# Redesigning a nanobody against an archaeal DUF5655 protein

The surface this nanobody covers is mostly helical, mixing small and hydrophobic side chains with charged ones, and a strand runs along its edge. It belongs to the target, a DUF5655 domain-containing protein from Archaea.

Target sequence: MKVEREFYQYYLEYRVGSQEEYGVLLARFISRICERYPMVDYRISASSNLKVVMYFGGDNEIELKYAPPPYVGEYHNTKAFLQISCKTEKLLKECLDIFKATLVECELAKGEKN

Starting nanobody: QVQLQESGGGLVQAGGSLRLSCAASGSTSDIFLMGWYRQAPGKQRELLASILGPLGIKYADSVKDRFTISRDNAKNTVYLQINSLKPEDTAVYYCNSRSVDSTGRVEEYWGQGTQVTVSS

Folding the sequences together gives this model.
């Protein structure tokens, strides 16, 4: 019997103020995932835009796909995207909670520097 | 969309203890941080302790041996147990929360504060 693979996905587009802000958010988020699930593989595509896909956990339970926002001319206020794909809905909710908590953590850190 | 109500403040002798409570109401499912700040007259408001969803608990170094934050999820309430109180702990204590909306924006909410006064 052939079992179709089900993935639970979340796709988020969000504004970033800078490449630094985007990099810090992603680095913190990925670190928090790694604390719980080892990264087991990754793929990088740079044909027209840099795209990174990271795989975490046994049998690739978690997949993170992202790209930096494009820099074309003076376009500084671009949308960044993050796609989270998980084998279960419970795991997706856990990753989303970590991501949203990381957003709050990053906002707190910005207030402290000011 | 989130309302915070502090309670448990008052007058206490040095060396004593108090338990502060902060009850959240409204759109509580979007809350990712609940925490405690204090502000003494003429001083800046300072973060004391927080619970940040799955990322856990943090304390300011100045209080981590004396203060304990905890949460009752069923009541949407966080507590701050404040022990071995000193006169310099005299301040208004504020509950704070941060929520994340569907676009990823962080929204901040404050309670009205509860006075803690520590006599020598």
């Amino acid at each position: 019997m052939k079992v179709e693979r089900e993935f639970y996905q979340y796709y988020l587009e969000y504004r970033v103020g800078s490449q630094e802000e985007y990099g810090v958010l992603l680095a913190r988020f990925i670190s928090r995932i790694c604390e719980r699930y080892p990264m087991v593989d990754y793929r990088i595509s740079a044909s027209s835009n840099l795209k990174v896909v990271m795989y975490f956990g046994g049998d690739n339970e978690i997949e993170l796909k992202y790209a930096p926002p494009p820099y074309v001319g003076e376009y500084h206020n671009t949308k960044a995207f993050l796609q989270i794909s998980c084998k279960t809905e419970k795991l997706l909710k856990e990753c989303l909670d970590i991501f949203k908590a990381t957003l709050v953590e990053c906002e707190l850190a910005k207030g402290e520097k000011n | 969309q989130v309302q915070l109500q502090e309670s448990g403040g008052g007058l206490v002798q040095a060396g004593g203890s108090l338990r502060l409570s902060c009850a959240a109401s409204g759109s509580t499912s979007d809350i990712f941080l609940m925490g405690w700040y204090r502000q003494a007259p003429g001083k800046q408001r300072e973060l004391l302790a927080s619970i940040l969803g799955p990322l856990g608990i943090k304390y300011a170094d100045s209080v981590k041996d004396r203060f304990t934050i905890s949460r009752d999820n069923a009541k949407n309430t966080v507590y701050l147990q404040i022990n071995s109180l000193k006169p310099e702990d005299t301040a208004v204590y504020y509950c704070n929360s941060r929520s994340v909306d569907s676009t990823g924006r962080v929204e901040e909410y404050w309670g009205q504060g509860t006075q803690v006064t520590v006599s020598s």

Numbering runs sequentially along each chain, without an antibody scheme. Most of the contact falls on the target's helical stretch from D97 to L108, flanked by its R32 and R36. Every structure here is modelled, and every effect on binding is a computed judgment of that model, with nothing measured. Each variant is built on and compared with the baseline, the best design so far. All changes are in the binder.

1. R98F/G104T changes CDR3, where R98 rests on the target's V104 and L108 and G104 grazes its L103. Against the starting design, the prediction is far worse. The model cannot place the variant reliably, so there are no contacts to interpret, and either change could be responsible.

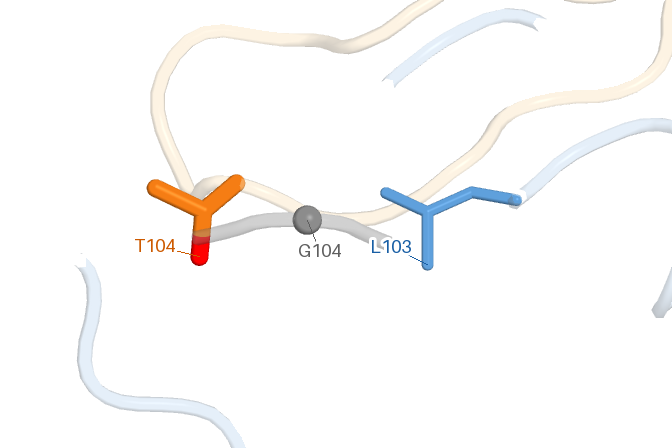
G104T near the target's L103, with the variant laid onto the baseline pose, the old side chain in gray, the new one in orange and target residues in blue. Each close-up shows one of several predicted models, with close polar atoms joined by dashes; the discussion ignores those that don't recur across predictions.

2. L55E replaces a CDR2 leucine that lies against the target's R32, A101 and E105. The change is predicted to impair binding severely. No trustworthy binding mode emerges. Glutamate might have paired with the target's R32, but a likely problem is that it trades a hydrophobic contact for a negative charge beside E105.

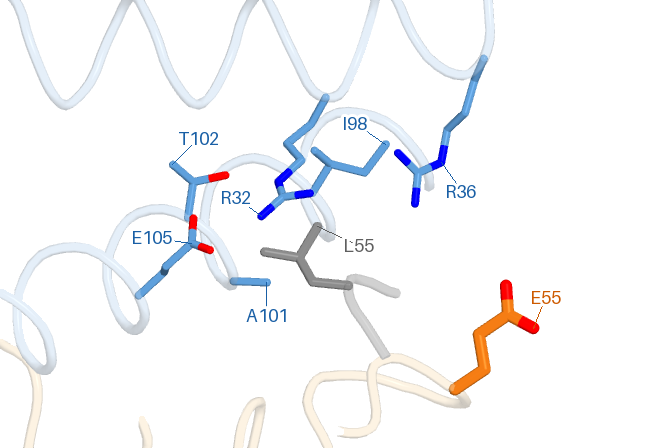
L55E laid onto the baseline pose, among the target's R32, A101 and E105.

3. L33Y/V106I alters L33 in CDR1, which touches the target's V104, and V106 in CDR3, which touches its L103, V104 and E107. Predicted affinity goes up, and this variant becomes the baseline. Y33 now reaches the target's L108 as well as V104, while I106 keeps the valine's partners. Fuller coverage of this hydrophobic patch may explain the gain, though the two changes cannot be credited separately.

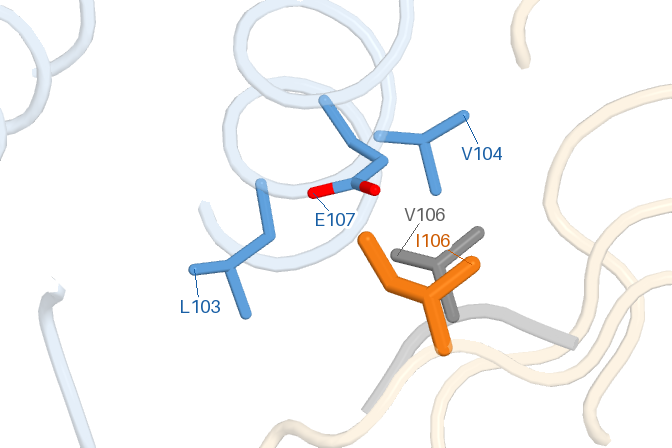
V106I beside the target's L103, V104 and E107.

4. V100I adds one carbon to a CDR3 valine that sits against the target's K100. The computed result is far worse than the baseline. I100 adds contacts with the target's L103 and V104, while the binder's P54 loses a backbone hydrogen bond to the target's R36. The extra bulk may nudge the whole nanobody out of position.

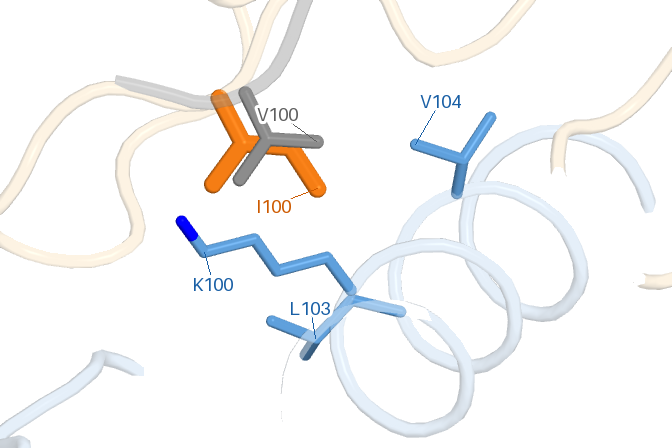
V100I with the target's K100, L103 and V104.

5. F32W enlarges a CDR1 ring that lies across the target's D97, K100 and A101. The change is expected to weaken binding. Tryptophan keeps the first two partners but loses A101, suggesting that it is too broad to settle against the helix beside that small residue.

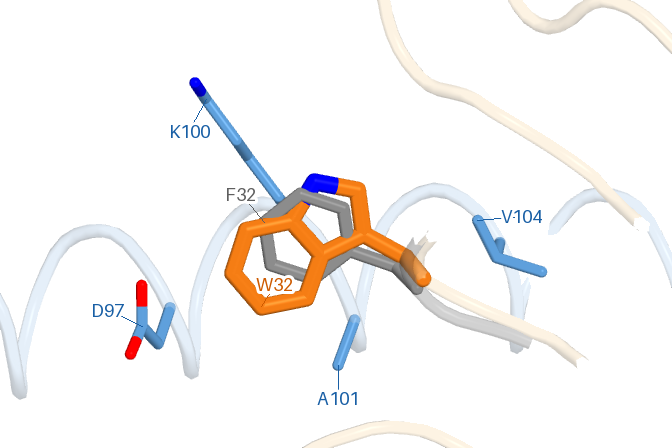
F32W facing the target's D97, K100, A101 and V104.

6. I106W swaps out the isoleucine that meets the target's L103, V104 and E107. Predicted affinity falls sharply. W106 no longer touches L103. Elsewhere, the binder's V100 slides from the target's K100 to L103, and its F32 leaves the target's A101. The large ring seems to disturb the fit of both CDR1 and CDR3.

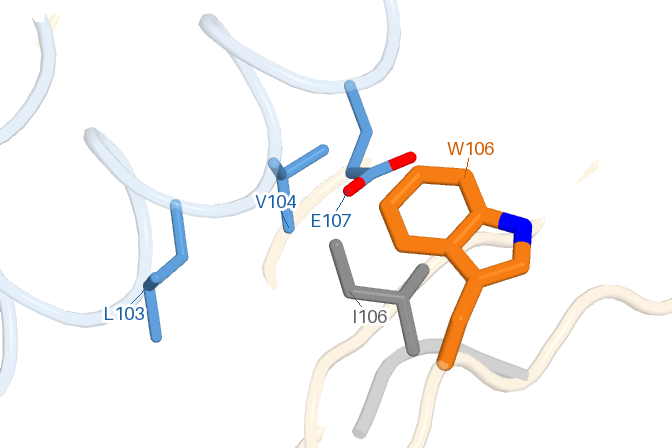
I106W next to the target's L103, V104 and E107.

7. P54L/L55I changes neighbors in CDR2. P54 contacts the target's D97, I98 and A101 and hydrogen-bonds to R36 through its backbone, while L55 contacts the target's R32, A101 and E105. The pair is modelled as worse than the baseline. L54 keeps the hydrogen bond and I98 but loses D97 and A101, and I55 loses E105. Both residues remain hydrophobic, so shape is the likely issue.

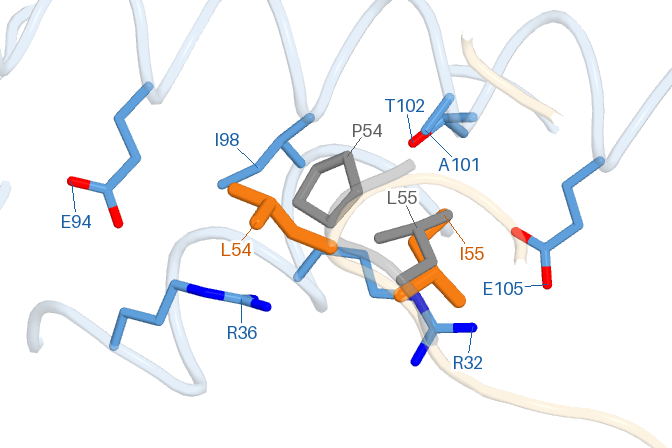
P54L/L55I with the target's R32, R36, I98, A101 and E105.

8. L52W/L55Q replaces two CDR2 leucines. Both touch the target's A101 and E105, with L52 also on its V104 and L55 on its R32. Together the changes are predicted to harm binding badly. The model finds no convincing arrangement for the complex. Crowding by tryptophan or the polarity of glutamine could each contribute.

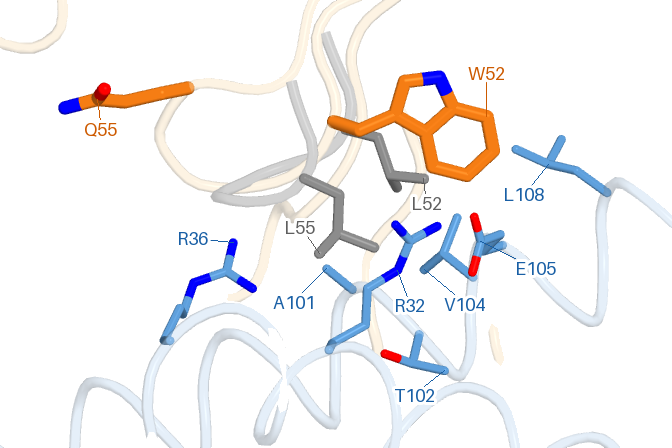
L52W/L55Q laid onto the baseline pose, near the target's R32, A101, V104 and E105.

9. R98M/I106K changes R98, which lies on the target's V104 and L108, and I106, which lies on its L103, V104 and E107. Predicted affinity drops steeply. K106 forms a salt bridge with E107 but gives up L103 and V104, and M98 loses L108. An exposed charge pair, competing with water, probably cannot repay the lost hydrophobic contact.

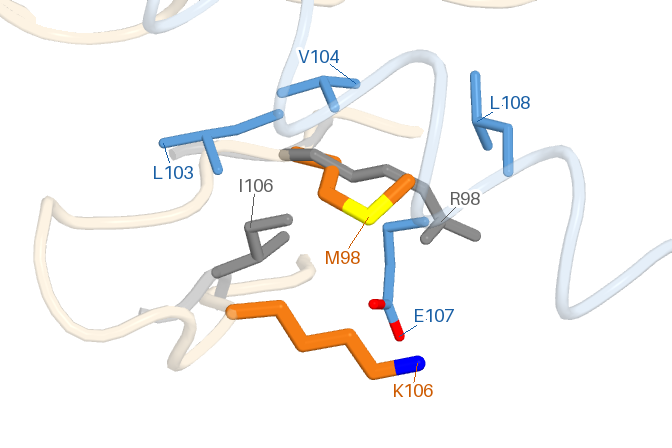
R98M/I106K against the target's L103, V104, E107 and L108.

10. L55H/S102Y changes the leucine on the target's R32, A101 and E105, along with a CDR3 serine that just brushes the target's Y10 and L12. The prediction is about level with the baseline, which stays in place. H55 keeps the leucine's partners, adds the target's I98 and hydrogen-bonds to its T102, including the backbone. The binder's Y102 makes a backbone hydrogen bond to Y10. These polar groups may gain only what they surrender in bonds to water, or the two changes may offset each other.

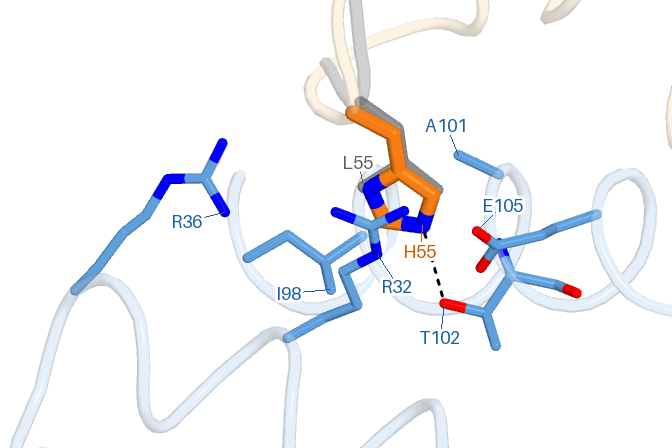
L55H among the target's R32, I98, A101, T102 and E105.

11. G104D gives a side chain to the CDR3 glycine that skims the target's L103. It is expected to make little difference to binding and is not kept. D104 hydrogen-bonds to the target's Y10 and rests on L103. Contacts at this rim may be too exposed to add much.

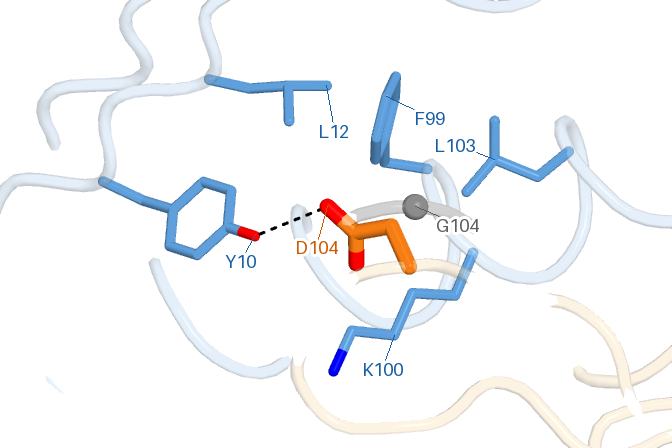
G104D near the target's Y10, L12 and L103.

12. P54N/T103P changes the proline that touches the target's D97, I98 and A101 and bonds to R36, plus a CDR3 threonine in faint contact with the target's L12, E13 and Y14. Predicted affinity goes down. N54 retains only the backbone hydrogen bond, and P103 grazes only L12. The lost packing on the helix is a plausible cause, though a proline could also distort CDR3.

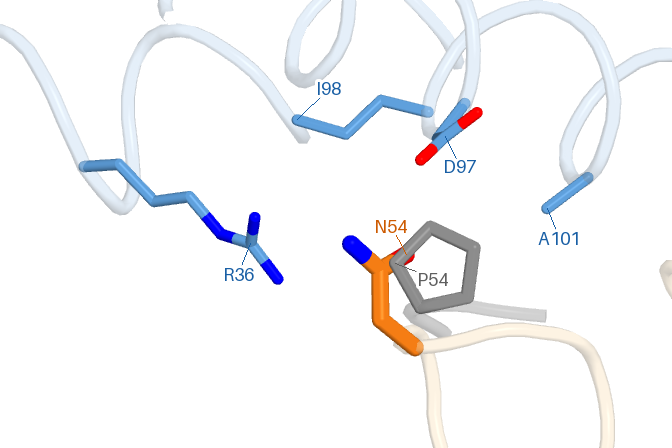
P54N with the target's R36, D97, I98 and A101.

13. P54G/S102F removes the same proline from the target's D97, I98 and A101 and replaces the serine near its Y10 and L12. The computed outcome is far worse than the baseline. The variant's placement is too uncertain to read. Glycine offers no side chain and may loosen CDR2, but phenylalanine's share is unknown.

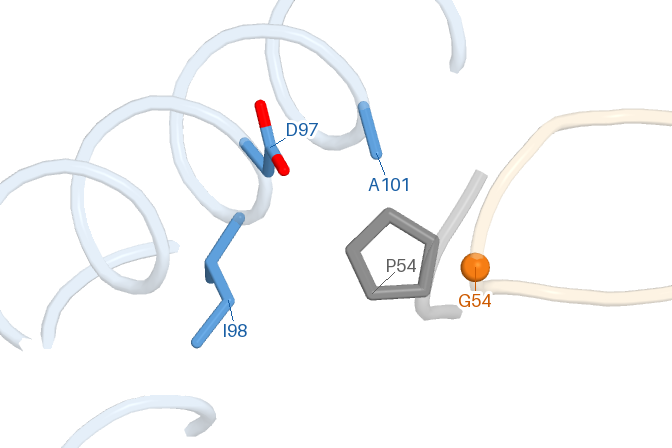
P54G beside the target's D97, I98 and A101.

14. F32I puts a branched side chain in place of the ring on the target's D97, K100 and A101. It is predicted to improve binding and becomes the baseline. I32 keeps all three partners and adds the target's V104, although the binder's P54 slips off A101 and its I106 off L103. Given the tryptophan result, a compact side chain seems to fit this part of the helix more closely.

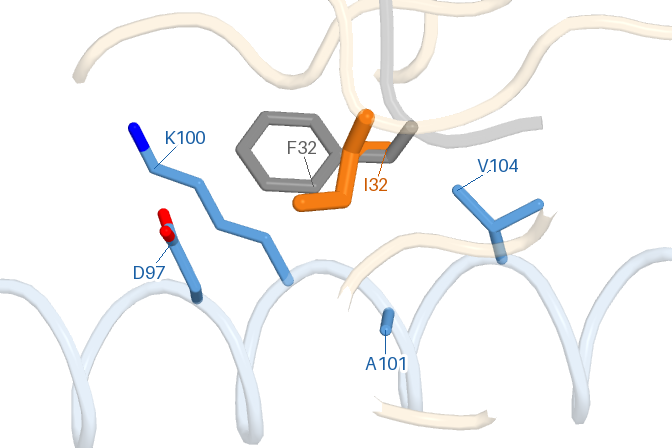
F32I against the target's D97, K100, A101 and V104.

15. P54N alone replaces the proline, which now rests on the target's D97 and I98. Predicted affinity decreases. N54 makes a backbone hydrogen bond to the target's R36 but loses both packing contacts, and the binder's L55 leaves E105. With the change isolated, proline's packing and rigidity appear to be worth more than that bond.

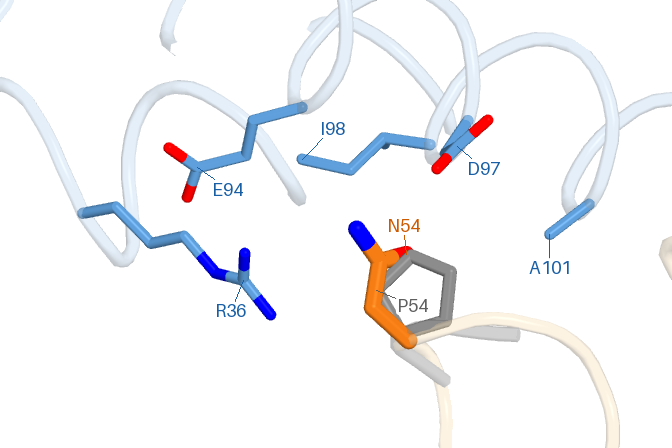
P54N near the target's R36, D97, I98 and A101.

16. R98P/S102I changes the arginine on the target's V104 and L108 and the serine at the edge of its Y10 and L12. The prediction is far worse than the baseline. The model settles on no dependable complex. Proline would lose arginine's reach and could bend the base of CDR3, though its effect is not isolated.

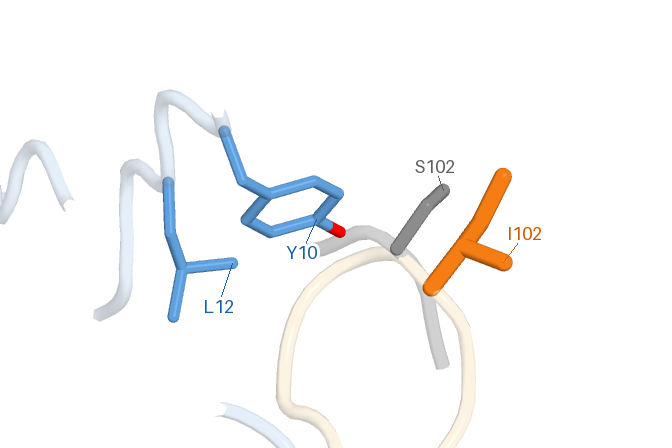
S102I near the target's Y10 and L12.

The best design is variant 14, which carries F32I/L33Y/V106I. It is predicted to bind far better than the starting nanobody, and its interface is modelled with confidence.

Final nanobody: QVQLQESGGGLVQAGGSLRLSCAASGSTSDIIYMGWYRQAPGKQRELLASILGPLGIKYADSVKDRFTISRDNAKNTVYLQINSLKPEDTAVYYCNSRSVDSTGRIEEYWGQGTQVTVSS

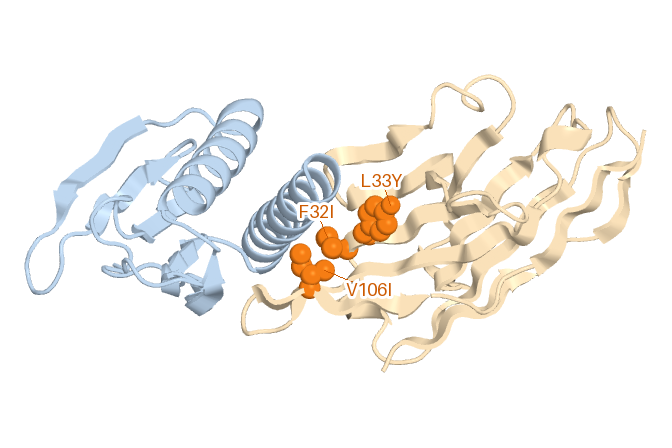
The whole final complex, with the target in pale blue, the binder in pale orange and the side chains that differ from the start as orange spheres.

The predictions favor close, mostly hydrophobic packing along the target's helix, centered on A101 and V104. In CDR1, that means a compact isoleucine at binder position 32 and, as tested together with I106, a tyrosine at 33 reaching the target's L108. In CDR2, they favor proline at 54, flanked by leucines at 52 and 55, although histidine at 55 is tolerated alongside S102Y. In CDR3, they favor a small valine at 100, a branched hydrophobic residue at 106 and the long arginine at 98, which was only ever replaced in combination.

The predictions argue against tryptophan at binder positions 32 and 106, extra bulk at 100, a negative charge at 55 and trading packing for a lone hydrogen bond or salt bridge. New hydrogen bonds to the target's Y10, at the edge of the site, bring no computed gain.